Mutations in an antibody Fv against a bacterial tetratricopeptide repeat protein

The target was a bacterial tetratricopeptide repeat protein: MSQSISTTQDDLAQKSTLELAQLLAEKCAIAPNDWHRLKANRKAQANQHITAALVYLESGQTQEALAHLQQAVGWLDRSVSPLPCPTHGTH

The starting Fv, with heavy (HC) and light (LC) chains each numbered sequentially, was: VH: EVKLVESGGDLVKPGGSLKLSCAASGFTFSDHAMSWVRQTPDKRLEWVATIYRRGSDKYYPDSVKGRFTISRDNAKNTLYLQIDSLKSEDTAIYFCARFAGPDDEDYWGQGTSVTVSS VL: DIVMTQSPATLSVTPGDRVSLSCRASQTIWVLVHWYQQKSHESPRLLIKFAKDLESGIPSRFSGSGSGSDFTLSINSVEPEDVGVYYCQNARFSRITFGGGTKLEIK

Predicted complex (target, then binder):
């Protein structure tokens, strides 16, 4: 049994919280090529907003961070809904 | 009181090599990432390398990757840039910089001039 | 690479004018944009960090705004010492790029 550690203690210590937040936000960003597939995925949407909020917070932009956190809450508690398909209005 | 002083710029031929130095003082050098930025004759600024405080993490744009090597000696408070396989487009003033963070101030040296001519 | 597009290329102004300099990123950089001033024969000087935070020692006539990909540097009342070239910098980790600059001149 062995485990591989992808980062060392030294690697984490060299990067700031803001730099680590940027790496997370890049990983969690919904790329244009993925948008149609992920636009209704609540976890993906929430993660995109949570990680963006962390970048804004660590950049000193508290109001932008708050706006993104409010969006993330909305995706998780279902108060935000994905946009309907182009044939919207189907009652 | 923070000072960054670059040296080692020269007139060199294409295909040659050059090593630039930056002497740092007035701050705890080993606590900070350091960068090199060049300014070409048309006044464009181009970031060319960053090295993190312990020297193991290094980053370069694709335009110089494989030819440029950033390094540091924390005991001597000195940053280095090794430039190999010099090209005419490497002609620039090379600045040593400590970029600002949220709580850190920005500092640049005065630059050292590199001219690559055939 | 993240392309930073600055406009206009040159601004010719009269002292006391209010001016705005534009910088557009080719993809989101959140607020990771810094604004630099470079005077003739000097190294660049940081004016604004993180889109809107004034660097220590910079006059309050300078301000910055924007988020995402569109950013603006404003000078409320231009002074003769403001002559120089202004650069925006994308400061995203490992992907740093600069705009082509806006030259500010006095008429």
């Amino acid at each position: 049994m062995s485990q591989s550690i992808s980062t060392t203690q030294d690697d984490l210590a060299q990067k700031s919280t803001l730099e680590l937040a940027q790496l997370l936000a890049e990983k969690c960003a919904i790329a244009p090529n993925d948008w149609h597939r992920l636009k209704a995925n609540r976890k993906a949407q929430a993660n995109q907003h949570i990680t963006a909020a962390l970048v804004y917070l660590e950049s000193g932009q508290t109001q932008e961070a708050l706006a993104h956190l409010q969006q993330a809450v909305g995706w998780l508690d279902r108060s935000v809904s994905p946009l309907p398909c182009p044939t919207h209005g189907t009652h | 009181e923070v000072k960054l002083v670059e040296s080692g710029g020269d007139l060199v031929k294409p295909g040659g090599s050059l090593k630039l130095s930056c002497a740092a003082s007035g701050f705890t050098f080993s606590d900070h990432a350091m960068s090199w930025v060049r300014q070409t004759p048309d006044k464009r600024l181009e970031w060319v390398a960053t090295i993190y405080r312990r020297g193991s993490d290094k980053y370069y744009p694709d335009s110089v990757k494989g030819r440029f090597t950033i390094s540091r000696d924390n005991a001597k408070n000195t940053l280095y840039l090794q430039i190999d396989s010099l090209k005419s487009e490497d002609t620039a003033i090379y600045f040593c910089a400590r970029f600002a963070g949220p709580d850190d101030e920005d500092y640049w040296g005065q630059g050292t001039s590199v001219t690559v001519s055939s | 690479d993240i392309v930073m597009t600055q406009s206009p290329a040159t601004l010719s102004v009269t002292p006391g004018d209010r001016v705005s300099l534009s910088c557009r990123a080719s993809q989101t950089i959140w607020v990771l944009v810094h604004w630099y001033q470079q005077k003739s024969h000097e190294s660049p000087r940081l004016l604004i960090k993180f889109a809107k935070d004034l660097e220590s020692g910079i006059p309050s006539r300078f301000s910055g705004s924007g988020s995402g990909s569109d950013f603006t540097l404003s000078i409320n009342s231009v002074e003769p010492e403001d002559v120089g070239v202004y650069y925006c910098q994308n400061a995203r980790f490992s992907r740093i790029t600069f705009g082509g600059g806006t030259k500010l001149e006095i008429k």

All structures and binding effects described here, however plausible, were computed and not measured.

1. The HC p.Ser56Trp + LC p.Arg95Gln design was predicted to bind less tightly than the starting Fv, which was retained. HC Ser56 in CDR-H2 had hydrogen-bonded to target Gln14, and LC Arg95 in CDR-L3 had formed a salt bridge with target Glu26. No reliable pose emerged, but replacing a small hydroxyl group with a bulky indole and removing a complementary charge were both plausible costs.

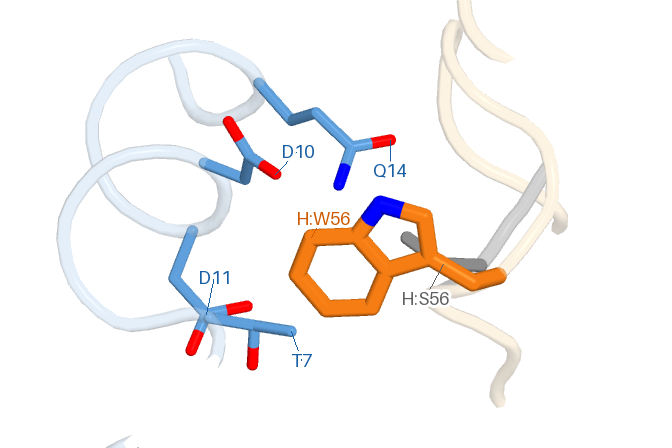
HC p.Ser56Trp is shown near target Asp10, Asp11 and Gln14, with the old side chain gray, the new one orange and target residues blue. These views use one predicted model apiece and draw its polar contacts as dashes; the text goes by what most predictions agree on, which may be fewer bonds.

2. LC p.Val31Ala + p.Arg92Thr greatly improved predicted binding, and this became the best design so far. In CDR-L1, Ala31 packed against target Tyr56 and Gln61, as valine had. In CDR-L3, Thr92 gave up the salt bridge to target Glu26 and rested against Gln22. The hydrogen bond to target Tyr56 passed from LC Ser67 to the backbone of LC Gly68, while Ser67 reached target Glu64. The smaller alanine may have let this framework edge settle closer, although neither mutation was tested alone.

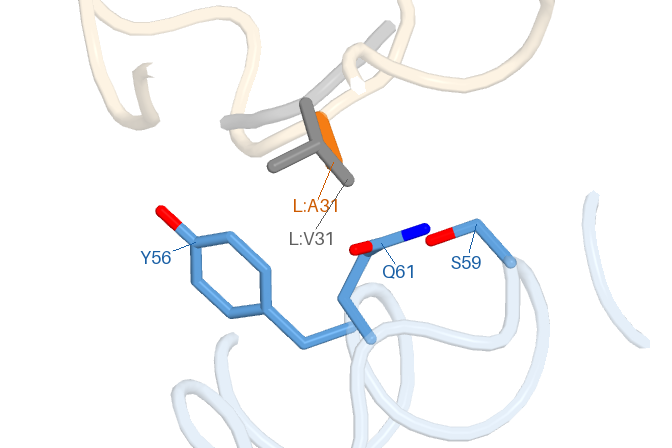
LC p.Val31Ala is shown with target Tyr56, Ser59 and Gln61.

3. With HC p.Arg53Phe + p.Arg54Lys + p.Asp57Met, the Fv was expected to bind much less tightly than the best design so far. These CDR-H2 positions had supplied a hydrogen bond to the backbone of target Ala13 and salt bridges to Asp10 and Lys15, respectively. The complex could not be modelled with confidence. Two hydrophobic side chains probably suited this polar stretch poorly, even though lysine preserved one charge.

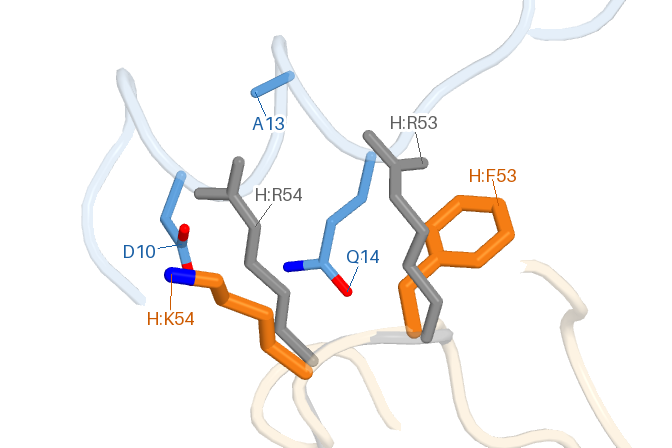
HC p.Arg54Lys and p.Arg53Phe are laid onto the earlier pose beside target Asp10, Ala13 and Gln14.

4. The HC p.Arg53Gln + LC p.Thr92Arg design was predicted to bind about as tightly as the best design so far, and was not adopted. HC Gln53 lost the bond to target Ala13 but packed against Gln14 and bonded to it through its own backbone. LC Arg92 recovered the salt bridge to target Glu26. Unless the two effects cancelled, this suggested that the gain in design 2 owed more to LC Ala31 than to Thr92.

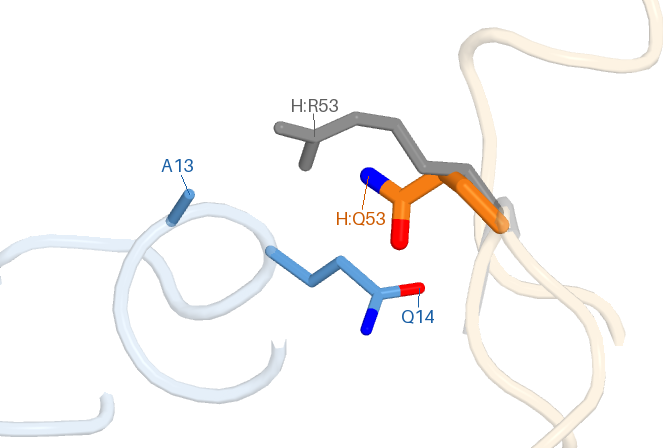
HC p.Arg53Gln is shown with target Ala13 and Gln14.

5. LC p.Ala31Val + p.Phe50Met + p.Asp53Ile sharply weakened predicted binding and was discarded. Each new residue kept its predecessor's partners: Val31 met target Tyr56 and Gln61, Met50 in CDR-L2 met target Leu18 and Ser59, and Ile53 stayed at the margin. Nearby, however, LC Lys52 lost its packing against target Gln61, and LC Ser67 against Tyr56 and Glu64. The branched valine may have held this edge away from the target.

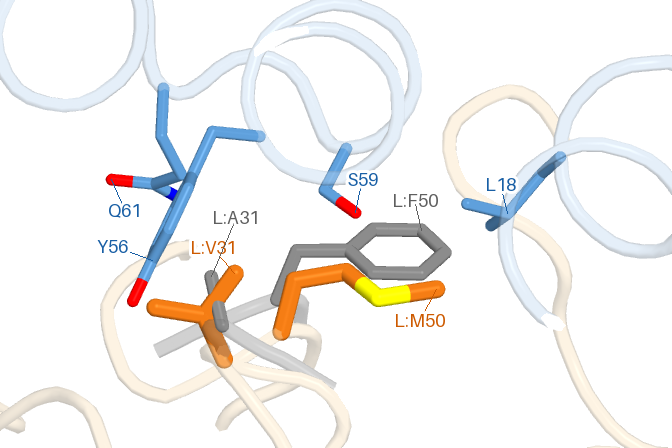
LC p.Phe50Met and p.Ala31Val are shown with target Leu18, Tyr56, Ser59 and Gln61.

6. With HC p.Asp57Asn + LC p.Phe50Ser, the Fv was expected to bind less tightly, so design 2 stood. Neutral HC Asn57 removed a like-charge approach to target Asp11, but also the salt bridge to Lys15. LC Ser50 kept the backbone hydrogen bond to target Gln61 yet fell short of Leu18, which HC Pro102 in CDR-H3 also ceased to touch. Uncovering that hydrophobic side chain was a likely penalty.

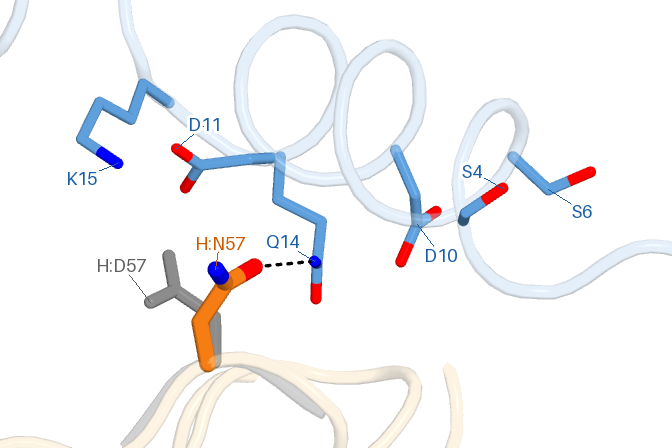
HC p.Asp57Asn is shown with target Asp11, Gln14 and Lys15.

7. The HC p.Tyr52Lys + p.Asp57Tyr + LC p.Phe50Val design was predicted to bind less tightly than the best design so far. HC Tyr52 in CDR-H2 had lain against target Gln14, Lys15 and Glu19 and hydrogen-bonded to Glu19; lysine offered only a salt bridge to Glu19. HC Tyr57 traded the bridge to target Lys15 for packing against Asp11 and Gln14 and a bond to the Thr7 backbone. LC Val50 lost target Leu18 and Gln61. The new contacts apparently did not repay these losses.

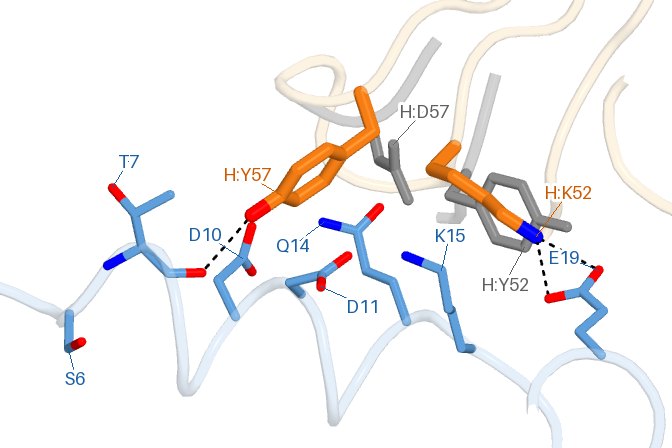
HC p.Asp57Tyr and p.Tyr52Lys are shown with target Thr7, Asp11, Gln14, Lys15 and Glu19.

8. HC p.Tyr52Phe + LC p.Ala31Phe + p.Thr92Leu greatly weakened predicted binding and gave no dependable pose. HC Phe52 lacked the hydroxyl needed to bond to target Glu19, LC Phe31 placed a ring where alanine had fitted against target Tyr56 and Gln61, and LC Leu92 added hydrophobic bulk beside target Gln22. Any of these could have contributed, and none was kept.

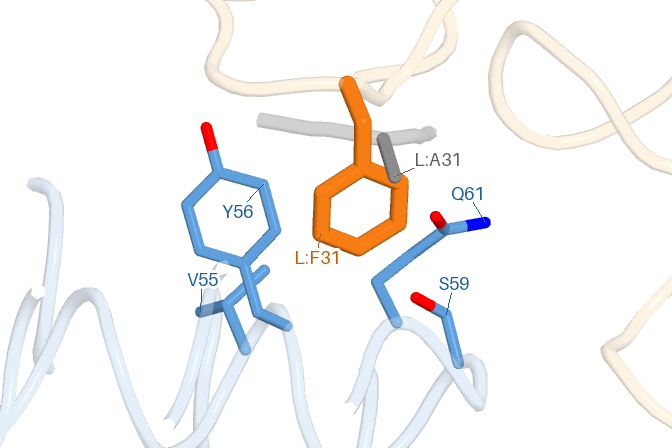
LC p.Ala31Phe is shown with target Val55, Tyr56, Ser59 and Gln61.

9. With LC p.Lys52Arg + p.Asp53Leu + p.Ser94Asp, the Fv was expected to bind more tightly, and this became the best design so far. In CDR-L2, Arg52 still packed against target Gln61 but lacked lysine's salt bridge to Glu64, while Leu53 only grazed target Ser59, Gly60 and Gln61. In CDR-L3, Asp94 replaced a barely engaged serine and hydrogen-bonded to target Gln22, despite lying near the like charge of Glu26. That bond, or the removal of an acid from the CDR-L2 rim, may have outweighed the costs.

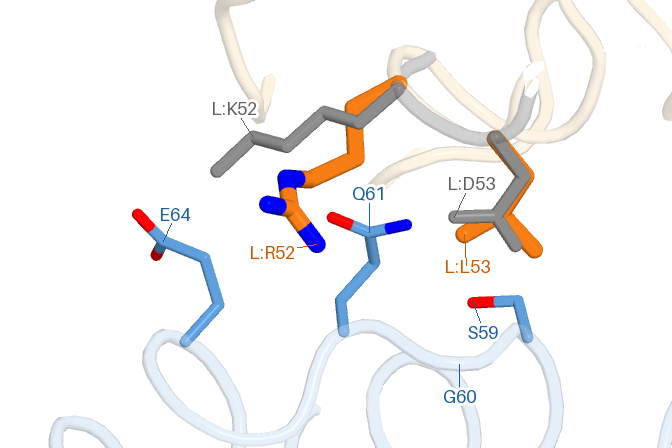
LC p.Lys52Arg and p.Asp53Leu are shown with target Ser59, Gly60, Gln61 and Glu64.

10. The HC p.Arg53Ile + LC p.Leu53Ile + p.Asp94Lys design was predicted to bind far less tightly than design 9, now the best design so far. HC Ile53 stayed against target Gln14 but could not reproduce arginine's side-chain bonds to the Ala13 and Gln14 backbone. LC Ile53 remained peripheral. LC Lys94 lost the bond to target Gln22 and found no stable partner, although its charge complemented Glu26. HC Ser56 and Tyr59 also lost bonds to target Gln14 and Lys15, suggesting a general loosening of CDR-H2.

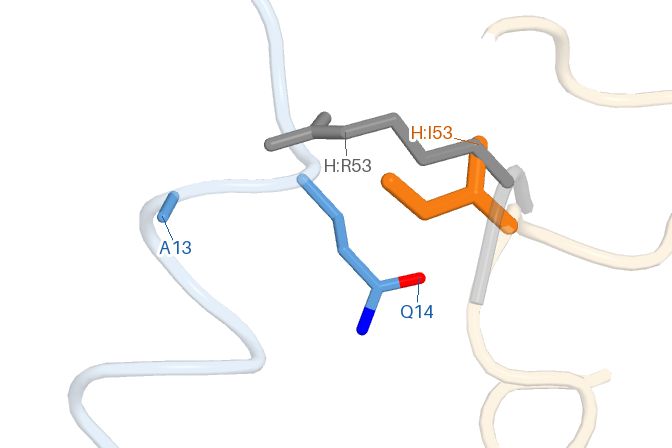
HC p.Arg53Ile is shown with target Ala13 and Gln14.

11. HC p.Gly55Leu + p.Tyr59Trp + LC p.Thr92Asn markedly weakened predicted binding and was set aside. HC Leu55 made no lasting contact, and HC Trp59 scarcely reached target Lys15, which tyrosine had both packed against and hydrogen-bonded. HC Tyr52 also lost its packing against target Gln14 and Lys15, perhaps because the CDR-H2 turn needed glycine's flexibility. A new hydrogen bond from LC Asn92 to target Gln22 did not rescue the design.

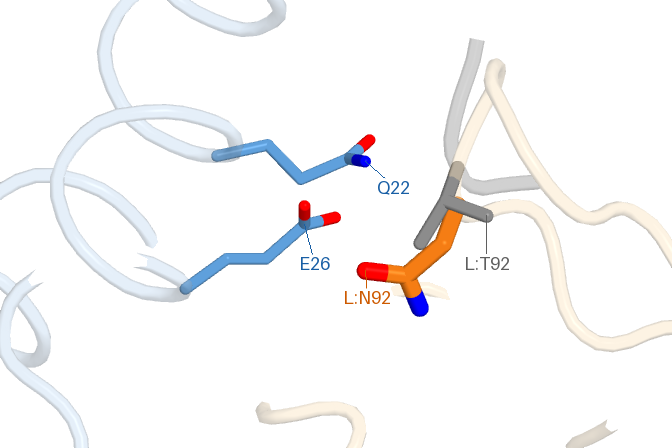
LC p.Thr92Asn is shown with target Gln22 and Glu26.

12. With HC p.Tyr52Ser + LC p.Thr92Tyr + p.Asp94Thr, the Fv was expected to bind much less tightly, leaving design 9 in place. HC Ser52 was too short to replace the ring across target Gln14, Lys15 and Glu19, and HC Arg53 lost its bonds to Gln14. LC Tyr92 only brushed target Gln22 despite its size, and LC Thr94 lost the bond to that residue. Both chains thus appeared to have slackened their hold.

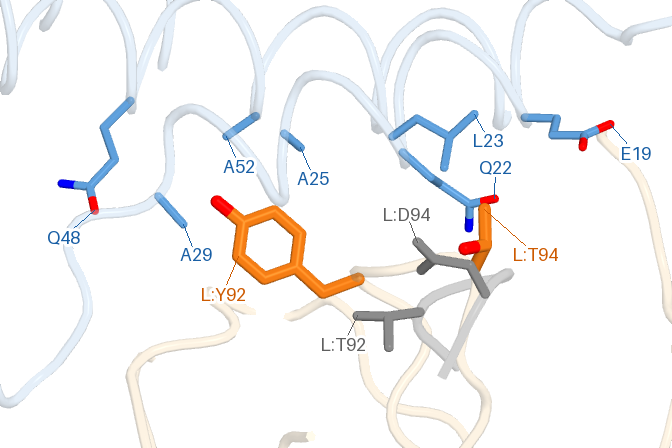
LC p.Thr92Tyr and p.Asp94Thr are shown near target Gln22, Leu23 and Ala25, with the old binder laid onto the new pose.

13. The LC p.Ala31Met + p.Leu53Phe design was predicted to bind less tightly than the best design so far. Both side chains gained contact: Met31 extended to target Glu64, and Phe53 packed against target Gly60 and Gln61. However, LC Gly68 lost its backbone bond to target Tyr56, and LC Ser67 returned from packing against Tyr56 to hydrogen-bonding with it. This resembled the starting arrangement and again suggested that LC position 31 had little room to spare.

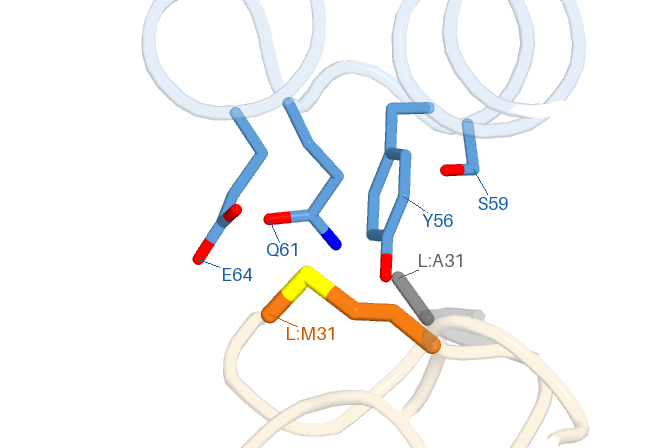
LC p.Ala31Met is shown with target Tyr56, Gln61 and Glu64.

14. HC p.Ser56Asp + LC p.Arg52Tyr severely weakened predicted binding and was dropped. HC Ser56 had hydrogen-bonded to target Asp10 and Gln14, and LC Arg52 had lain against target Gln61. With no trustworthy pose, the cause remained uncertain, but an added carboxylate near target Asp10 and Asp11 would probably have been repelled, and a rigid ring may have fitted poorly beside Gln61.

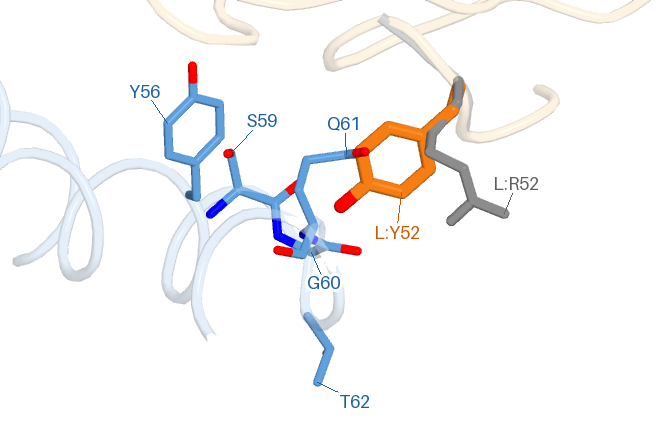
LC p.Arg52Tyr is laid onto the earlier pose beside target Ser59, Gly60 and Gln61.

15. With HC p.Tyr52Lys + p.Arg53Asn + p.Ser56His, the Fv was expected to bind less tightly, and design 9 was kept. HC Lys52 bridged to target Glu19 and bonded to the Gln14 backbone, but no longer packed against Lys15. The shorter HC Asn53 hardly reached target Gln14, and HC His56 lost serine's bonds to Asp10 and Gln14. HC Arg54 also lost its backbone bond to target Gln14. The salt bridge seemed a poor exchange for this hydrogen-bond network.

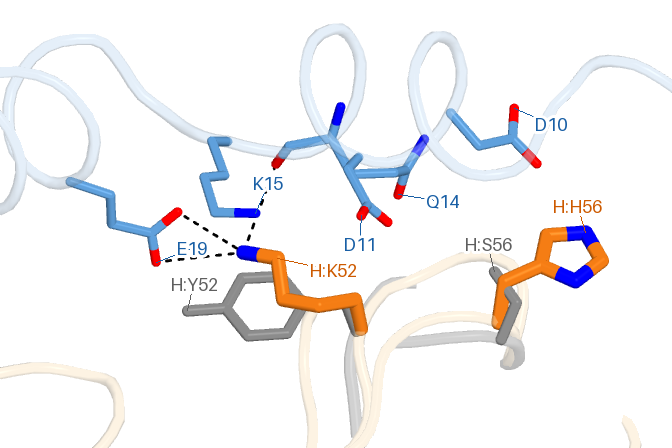
HC p.Tyr52Lys and p.Ser56His are shown with target Asp10, Gln14, Lys15 and Glu19.

16. The HC p.Tyr52Trp + LC p.Phe50Trp design was predicted to bind less tightly than the best design so far. HC Trp52 preserved the packing but hydrogen-bonded to the backbone of target Gln14 instead of to Glu19. LC Trp50 kept phenylalanine's contacts, while HC Pro102 lost target Leu18. The larger rings gained no partners and may have disturbed the fit around them.

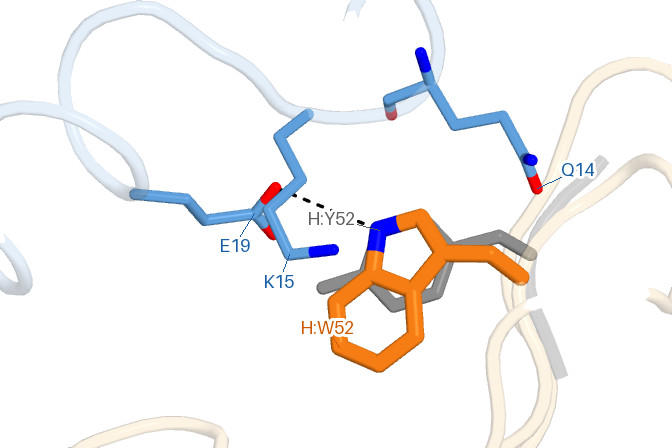
HC p.Tyr52Trp is shown with target Gln14, Lys15 and Glu19.

17. HC p.Gly55Val + LC p.Leu53Ser + p.Phe93Asp greatly weakened predicted binding, and no convincing pose was found. HC Gly55 and LC Leu53 had made only glancing contacts, but LC Phe93 in CDR-L3 had packed against target Lys15, Glu19, Gln22 and Leu23. Aspartate removed that broad surface and brought a negative charge toward Glu19. This was a likely cause, although valine could also have strained the CDR-H2 turn.

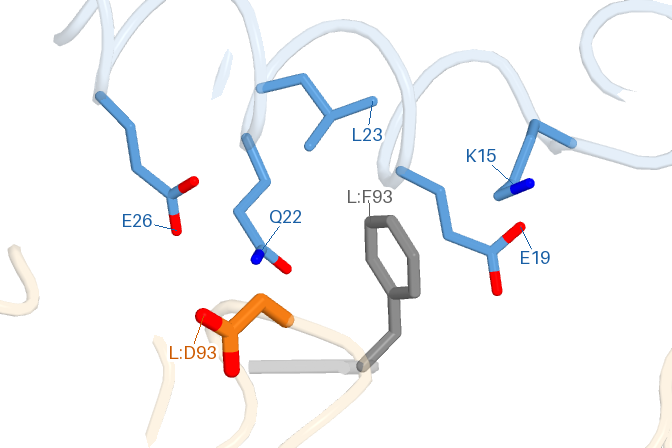
LC p.Phe93Asp is laid onto the earlier pose beside target Lys15, Glu19, Gln22 and Leu23.

18. With LC p.Arg52Ser + p.Thr92Arg + p.Asp94Thr, the Fv was expected to bind less tightly than the best design so far. Ser52 hydrogen-bonded to target Gln61 in place of packing against it. Arg92 exchanged target Gln22 for a salt bridge to Glu26, which LC Trp30 ceased to touch, and Thr94 made no persistent contact. As in designs 10 and 12, losing the bond from LC Asp94 to target Gln22 accompanied a poorer prediction, though never in isolation.

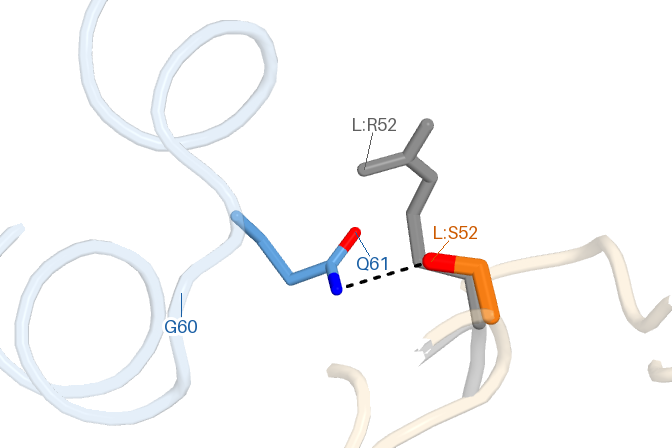
LC p.Arg52Ser is shown with target Gly60 and Gln61.

Design 9 was the best overall. It carried LC p.Val31Ala + p.Lys52Arg + p.Asp53Leu + p.Arg92Thr + p.Ser94Asp and was predicted to bind far more tightly than the starting Fv, with moderate confidence in the modelled interface. Its sequence was: VH: EVKLVESGGDLVKPGGSLKLSCAASGFTFSDHAMSWVRQTPDKRLEWVATIYRRGSDKYYPDSVKGRFTISRDNAKNTLYLQIDSLKSEDTAIYFCARFAGPDDEDYWGQGTSVTVSS VL: DIVMTQSPATLSVTPGDRVSLSCRASQTIWALVHWYQQKSHESPRLLIKFARLLESGIPSRFSGSGSGSDFTLSINSVEPEDVGVYYCQNATFDRITFGGGTKLEIK

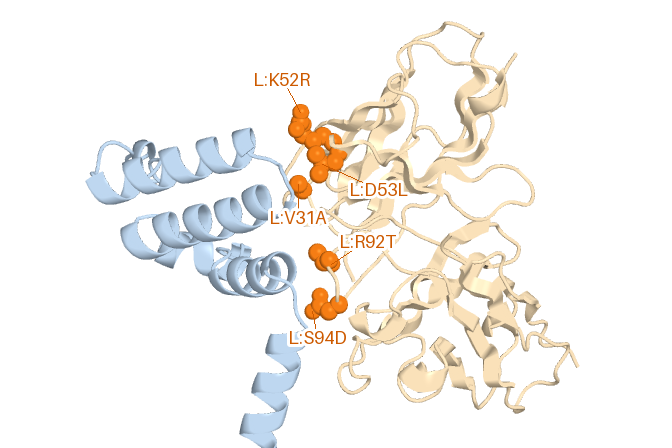
The whole final complex is shown with the target pale blue, the binder pale orange and the side chains that differ from the start as orange spheres.

Because mutations always came in groups, the preferences at single positions remained inferences. Against target Asp10 to Glu19, the predictions favored the original polar CDR-H2: HC Tyr52 for both its ring and its hydroxyl, Arg53 for backbone hydrogen bonds (though glutamine appeared tolerable), Arg54 opposite target Asp10, glycine at 55, a small serine at 56, and Asp57 and Tyr59 at target Lys15.

In the light chain, the predictions favored phenylalanine at 50, covering target Leu18 together with LC Leu32 and HC Pro102, and at 93, against target Lys15, Glu19, Gln22 and Leu23. LC Trp30, never varied, packed against target Val55 and Tyr56, and LC Arg95 paired with target Glu26. The favored combination also had a small alanine at LC 31 beside target Tyr56, arginine and leucine at LC 52 and 53 near target Gln61, and threonine and a hydrogen-bonding aspartate at LC 92 and 94 against target Gln22. The predictions argued against bulk at LC 31 or HC 55 and 56, added acid near the target's carboxylates, and giving up a well-seated aromatic ring for a salt bridge.